Mutating a minibinder against a Planctomycetia ZP domain-containing protein

The target was a ZP domain-containing protein from Planctomycetia, and the sequence used may represent just one domain of it.

Target sequence: MIAIQYKYHDAGLVTATSGPRREASLVFKLCPIIYSEPPTVTLRFGGVFNDHSVSRFIASINNDAIGEDAYLARCDTIQIDTKVPSKDGDIFVFVGLDYFGEIQIHCQHLTELKA

The binder was a helical miniprotein of 94 residues.

Starting binder sequence: SLSGLSKAEKEVLKEDIRPAYMAVVHLVAAIEDGDEEDIAKRKDQILEFIEKYEGLGDPNMKLFIEAMRKVVDGDPAAKQIAKESAKALLKKLN

Predicted structure:
């Protein structure tokens, strides 16, 4: 069962990367109002089916972020659509960022890593 | 000029600059996409910022507002000037 443990509302996106092998990584510093000792958490996406769209979304963040803040963007929400998947066990992750918009990441693998 | 603002006024300005710059980013993208509803929304956000802050005598604020007006008027190349002037304003306010 694929699940995320943390709440990403008002988290700061620290790093966003996409790789040539249908991979993506989003690193978040979690909200200090929600977490008294807010951790840094990495979401790693593997087997990304919409890798072109995800790569463009990540590129726009890296191109247009001001860079004076400790983070690239503020997260509104992250939700896993865990409805009974298609026969292949695909994962659909909704990522909503303030200002940069929303994307649904369609992937085979999701890993949530606390730093 | 920025030195005439109270500490509280400077904090409000810091919180207003980033959304205003991001409205410029979205306006450029909306123009490229032909998204008329988003174009109107982003122009309104930009004009609201301009109305609030155009009276400040700060050179970086004047440059930021000029760049935002150019993007509203259809010059998307001014987005980079808006980015750099917003960055300079945030640096001054830290």

The site on the target took in a helix ending at D64, the adjoining loop containing I66, and a second loop carrying Y99 and F100. The binder faced it with helices 1 and 4. Nothing was measured: every structure and outcome here is a computational prediction. Each design was made from, and compared with, the best one so far, the incumbent.

1. The first design combined R18K and A29Q in helix 1. R18 had formed a salt bridge with the target's D69, while A29 had no stable partner. Grafting the pair onto the starting binder improved its predicted grip. K18 gave up the bridge and lay against the target's Y99, Q29 hydrogen-bonded to the target's S60, and the binder's E32 picked up a salt bridge to R56. Polar contacts along the target's helix may have supplied the gain, though neither mutation was tested alone. Both were carried forward.

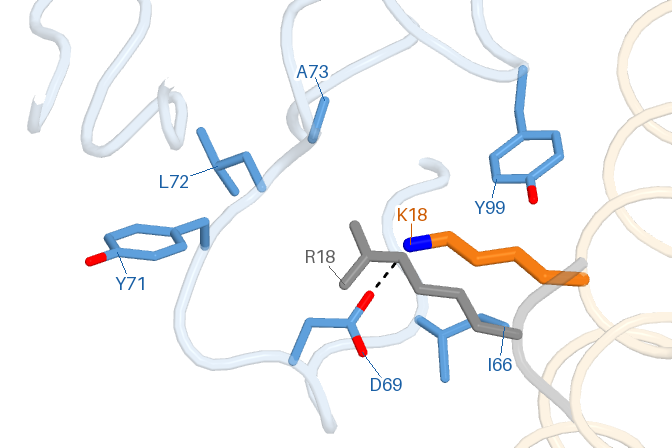
R18K, with the old side chain in gray, the new one in orange, and target residues including I66, D69 and Y99 in blue. Here and below, any dashes link polar atoms that lie close in one sampled model; the text goes by what most predictions agree on, which may be fewer bonds.

2. Next came Y21L and K87L. Y21 had rested against the target's D64 and I66 and hydrogen-bonded to the D64 backbone; K87, in helix 4, had also leaned on I66. Here predicted binding fell sharply, and no reliable bound arrangement emerged. Leucine lacks tyrosine's ring and hydroxyl, a plausible cause, but K87L may have contributed.

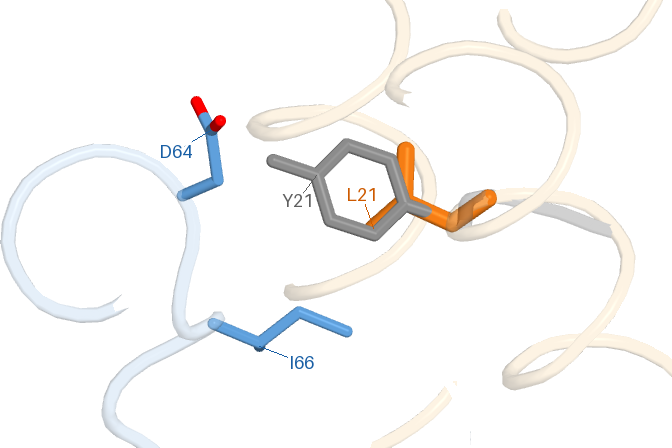
Y21L overlaid on the incumbent's pose, beside target residues D64 and I66.

3. E32N replaced the glutamate paired with the target's R56. The verdict on this variant was weaker predicted binding. N32 found no lasting partner, and the binder also lost the bond from Q29 to S60 and a salt bridge from D33 to R56. The longer, charged side chain probably steadied this whole end of the interface.

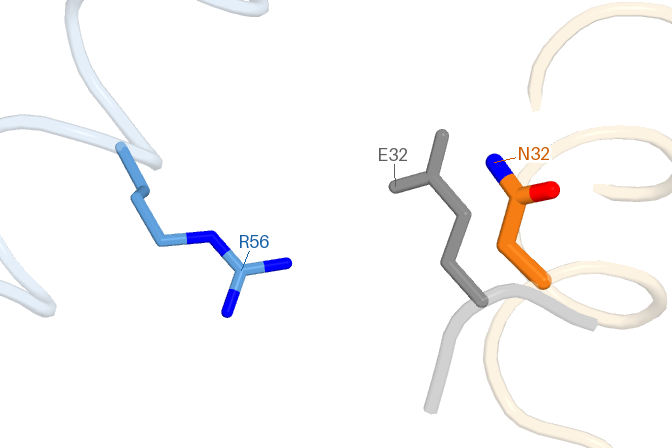
E32N and the target's R56.

4. H26R was paired with A86M. H26 had hydrogen-bonded to the backbone of the target's Y99 and sat against F100, whereas A86 only grazed I66. The variant was predicted to bind far worse and had no convincing placement. Both substitutions lengthened a side chain, so crowding was possible, as was the loss of histidine's particular bonding geometry.

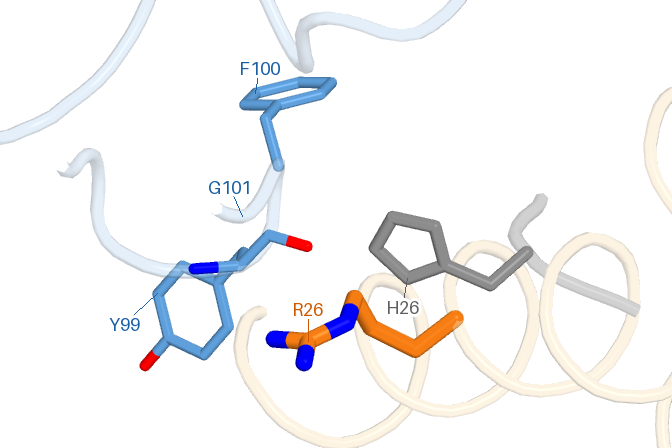
H26R near target residues Y99, F100 and G101.

5. This design carried K18R and M22K. K18 had touched the target's Y99, and M22 both Y99 and F100. Taken together, the mutations appeared to strongly disfavor binding in the model, leaving the docking uncertain. Since the starting binder had accommodated arginine at 18, suspicion fell more on K22, which would put a charge against aromatic rings.

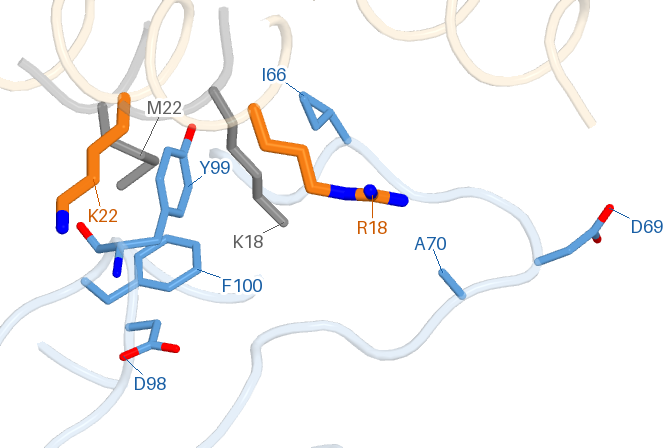
M22K and K18R, with target residues including I66, D69, Y99 and F100.

6. K79E reversed the charge of the helix 4 lysine that bridged to the target's D64. It appeared severely detrimental to predicted binding, and no dependable complex was obtained. Most likely an attraction to D64 had become a repulsion between carboxylates.

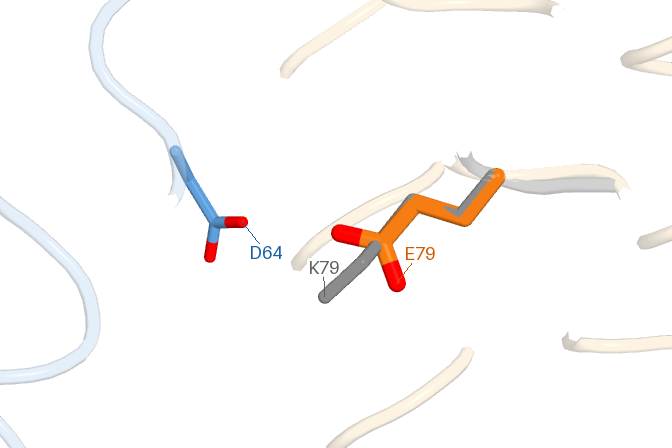
K79E overlaid on the incumbent's pose, beside the target's D64.

7. M22L and K87Y altered the methionine lying on the target's Y99 and F100 and the lysine lying on I66. Adding them to the incumbent greatly loosened its predicted grip, with no clear binding geometry. Branched leucine might have fitted the rings poorly, or tyrosine might have been awkward beside I66; the design could not distinguish these.

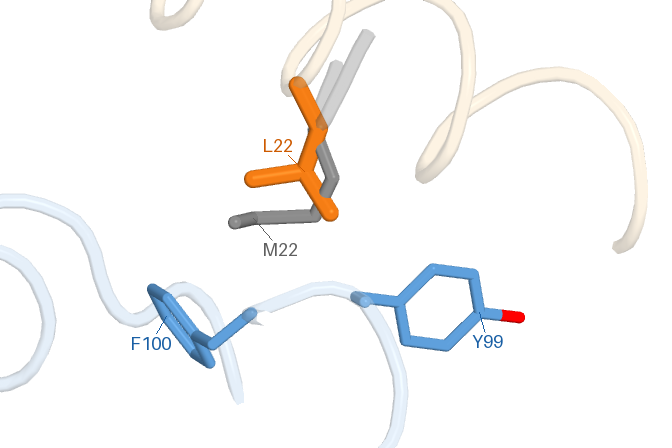
M22L with target residues Y99 and F100.

8. P19Q came with K83P. P19 had contacted the target's Y99, and K83 had hydrogen-bonded to the target backbone at N63 and A65. Here computed binding dropped steeply, and the binder could not be placed with confidence. Proline cannot supply lysine's hydrogen bonds and tends to distort a helix, making K83P the likelier, though unproven, cause.

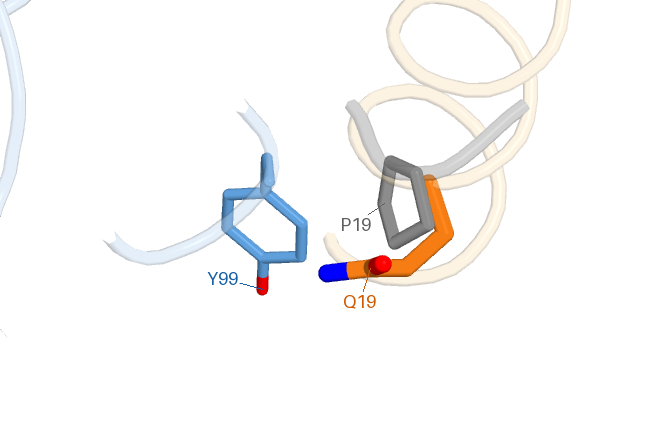
P19Q overlaid on the incumbent's pose, next to the target's Y99.

9. E32A trimmed the glutamate that bridged to the target's R56 down to a methyl group. The upshot was poorer predicted binding, without a trustworthy pose. As with asparagine, the simplest reading was that a neutral side chain could not stand in for the carboxylate.

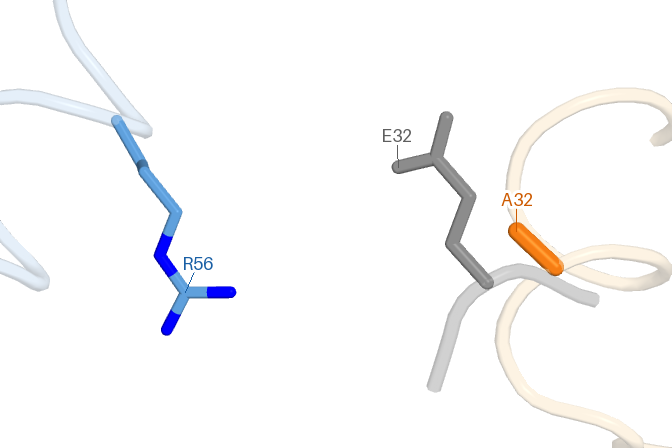
E32A and the target's R56.

10. Y21A and K79T both changed partners of the target's D64: the tyrosine that bonded to its backbone and also touched I66, and the lysine that paired with its charge. The variant was expected to bind much worse, and its position on the target was unresolved. These short side chains presumably left D64 poorly engaged, though their separate costs were unknown.

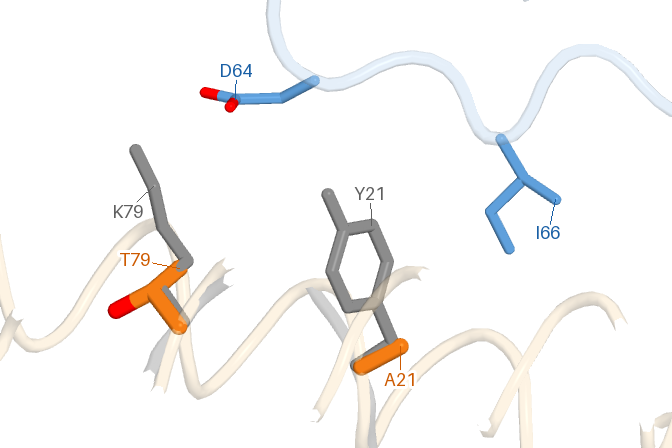
Y21A and K79T overlaid on the incumbent's pose, with target residues D64 and I66.

11. P19S and L90N changed residues that had rested on the target's Y99 and I66, respectively. As a pair, they appeared binding-neutral in the prediction. S19 still touched Y99, and N90 hydrogen-bonded to the I66 backbone. The binder's E15 and N94 gained hydrogen bonds to Y99 and E68, Y21 moved its bond off the D64 backbone while still bonding to that residue, and Q29 let go of S60. Gains and losses seemed to cancel, and the incumbent stayed.

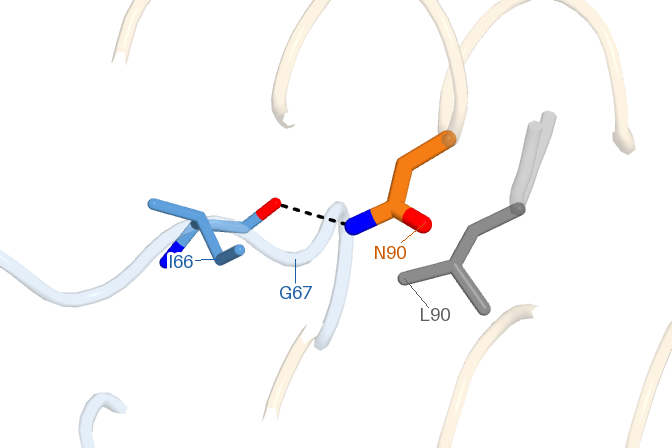
L90N with target residues I66 and G67.

12. M22E and E32W replaced the methionine against the target's Y99 and F100 and the glutamate paired with R56. The combination appeared highly detrimental to computed binding and yielded no credible pose. It put a charge by the aromatic rings while removing one that suited R56, and either could have hurt.

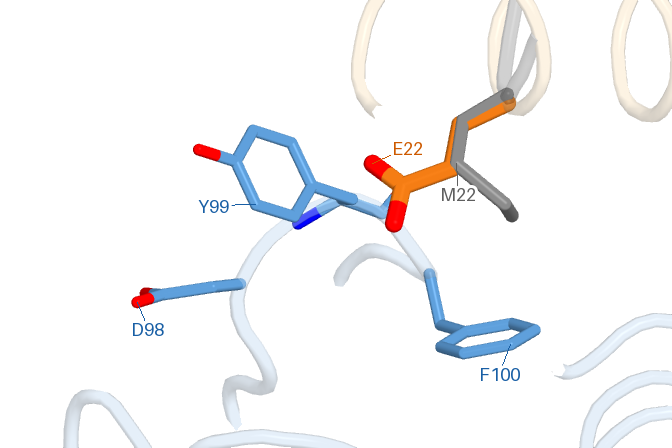
M22E overlaid on the incumbent's pose, near target residues D98, Y99 and F100.

13. M22Y changed only the methionine that lay against the target's Y99 and F100. Grafting it onto the incumbent greatly improved the predicted grip. Y22 kept those contacts and also reached the target's I66, touching it and hydrogen-bonding to its backbone. The binder's K18 gained a bond to the G67 backbone, while L90 left I66. A rigid ring probably filled the space between the target's loops better than methionine had. This became the incumbent.

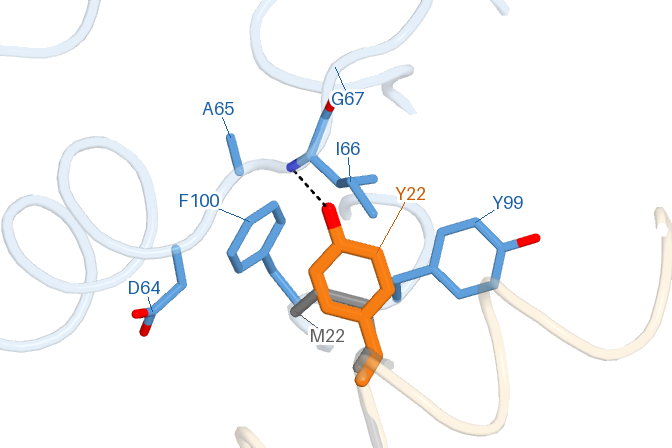
M22Y among target residues including I66, G67, Y99 and F100.

14. Y22H replaced the tyrosine spanning the target's I66, Y99 and F100. Here predicted binding held about steady. H22 retained Y99 and F100 but not I66; the binder's L90 returned to I66, and K18 lost its bond to G67. This suggested that an aromatic ring against Y99 and F100 mattered more than tyrosine's hydrogen bond. Y22 was retained.

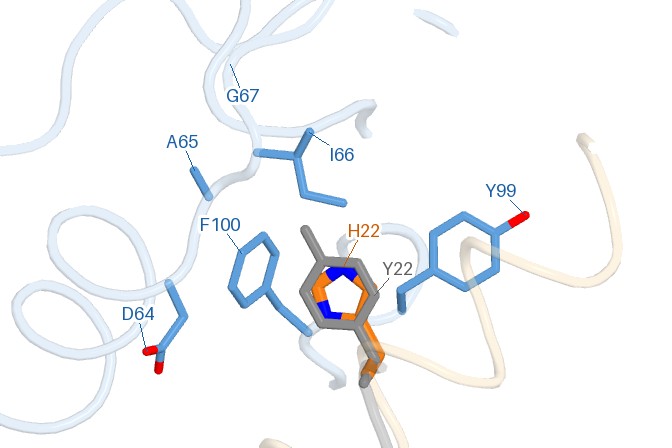
Y22H among target residues including I66, G67, Y99 and F100.

15. P19Y was combined with G57D. P19 had touched the target's Y99, while G57, in a binder loop, made no lasting target contact. The result was better predicted binding. Y19 lay against Y99, as did the binder's E15, and Y22 extended to A65. H26 shifted its backbone hydrogen bond from Y99 to F100, and K18 lost its bond to G67. Fuller packing around Y99 was a reasonable explanation, but an indirect effect of D57, which stayed clear of the target, could not be excluded. Both mutations were carried forward.

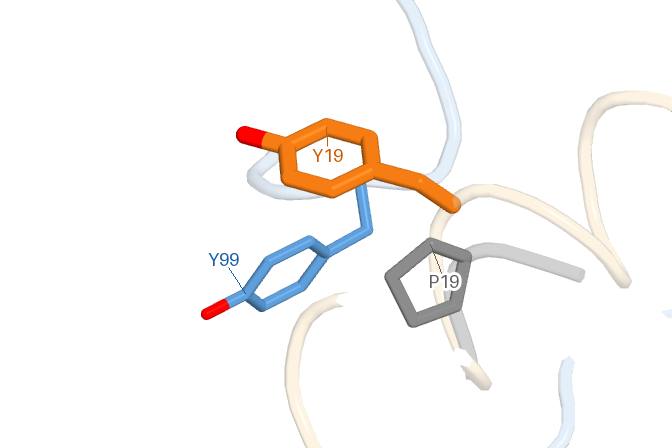
P19Y beside the target's Y99.

16. K18I was paired with K79R. By then K18 lay against the target's E68 and Y99 and formed a salt bridge with E68, while K79 bridged to D64. The variant was predicted to bind far worse. R79 preserved its bridge and I18 still touched Y99, but the E68 pairing disappeared, and the binder's E15 and Y19 came away from Y99. K83 traded its I66 contact for a bond to the A65 backbone, and L90 regained I66. Losing the long, basic side chain at 18 seemed the likelier cause, although it was not isolated.

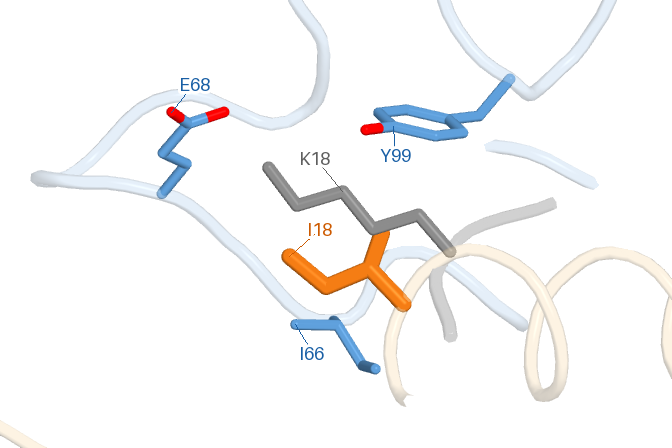
K18I with target residues I66, E68 and Y99.

The best binder overall was design 15, carrying R18K, P19Y, M22Y, A29Q and G57D. It was predicted to bind far better than the start, with a well-defined interface.

Final binder sequence: SLSGLSKAEKEVLKEDIKYAYYAVVHLVQAIEDGDEEDIAKRKDQILEFIEKYEGLDDPNMKLFIEAMRKVVDGDPAAKQIAKESAKALLKKLN

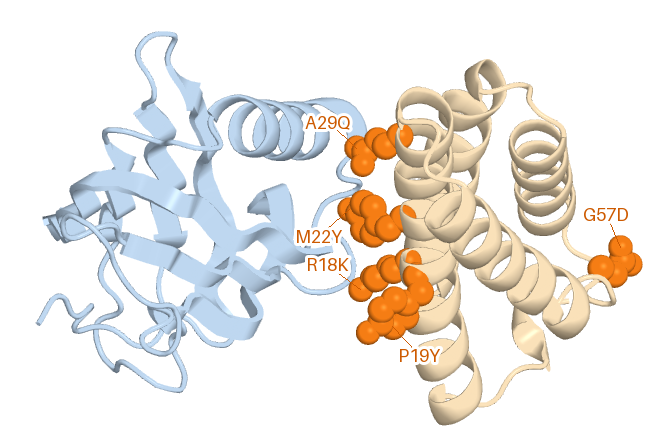
The final complex, with the target in pale blue, the binder in pale orange, and side chains differing from the start as orange spheres.

For this target, the predictions favored an aromatic residue at binder position 22, tyrosine or histidine, against the target's Y99 and F100. They also favored an acid at 32 facing R56 and a positive charge at 79 facing D64. Neutralizing the former or reversing the latter was unfavorable even as a single mutation.

The remaining preferences rested on paired mutations and modelled contacts, so they were less certain. The binder appeared to want a long, basic residue at 18 near the target's E68, tyrosine at 21 over D64 and I66, histidine at 26 by the F100 backbone, glutamine at 29 by S60, and lysines at 83 and 87 along I66. Positions 19 and 90 looked more permissive, with tyrosine at 19 in the best design. The predictions argued against charges or leucine at 22, smaller nonaromatic residues at 21, and proline at 83.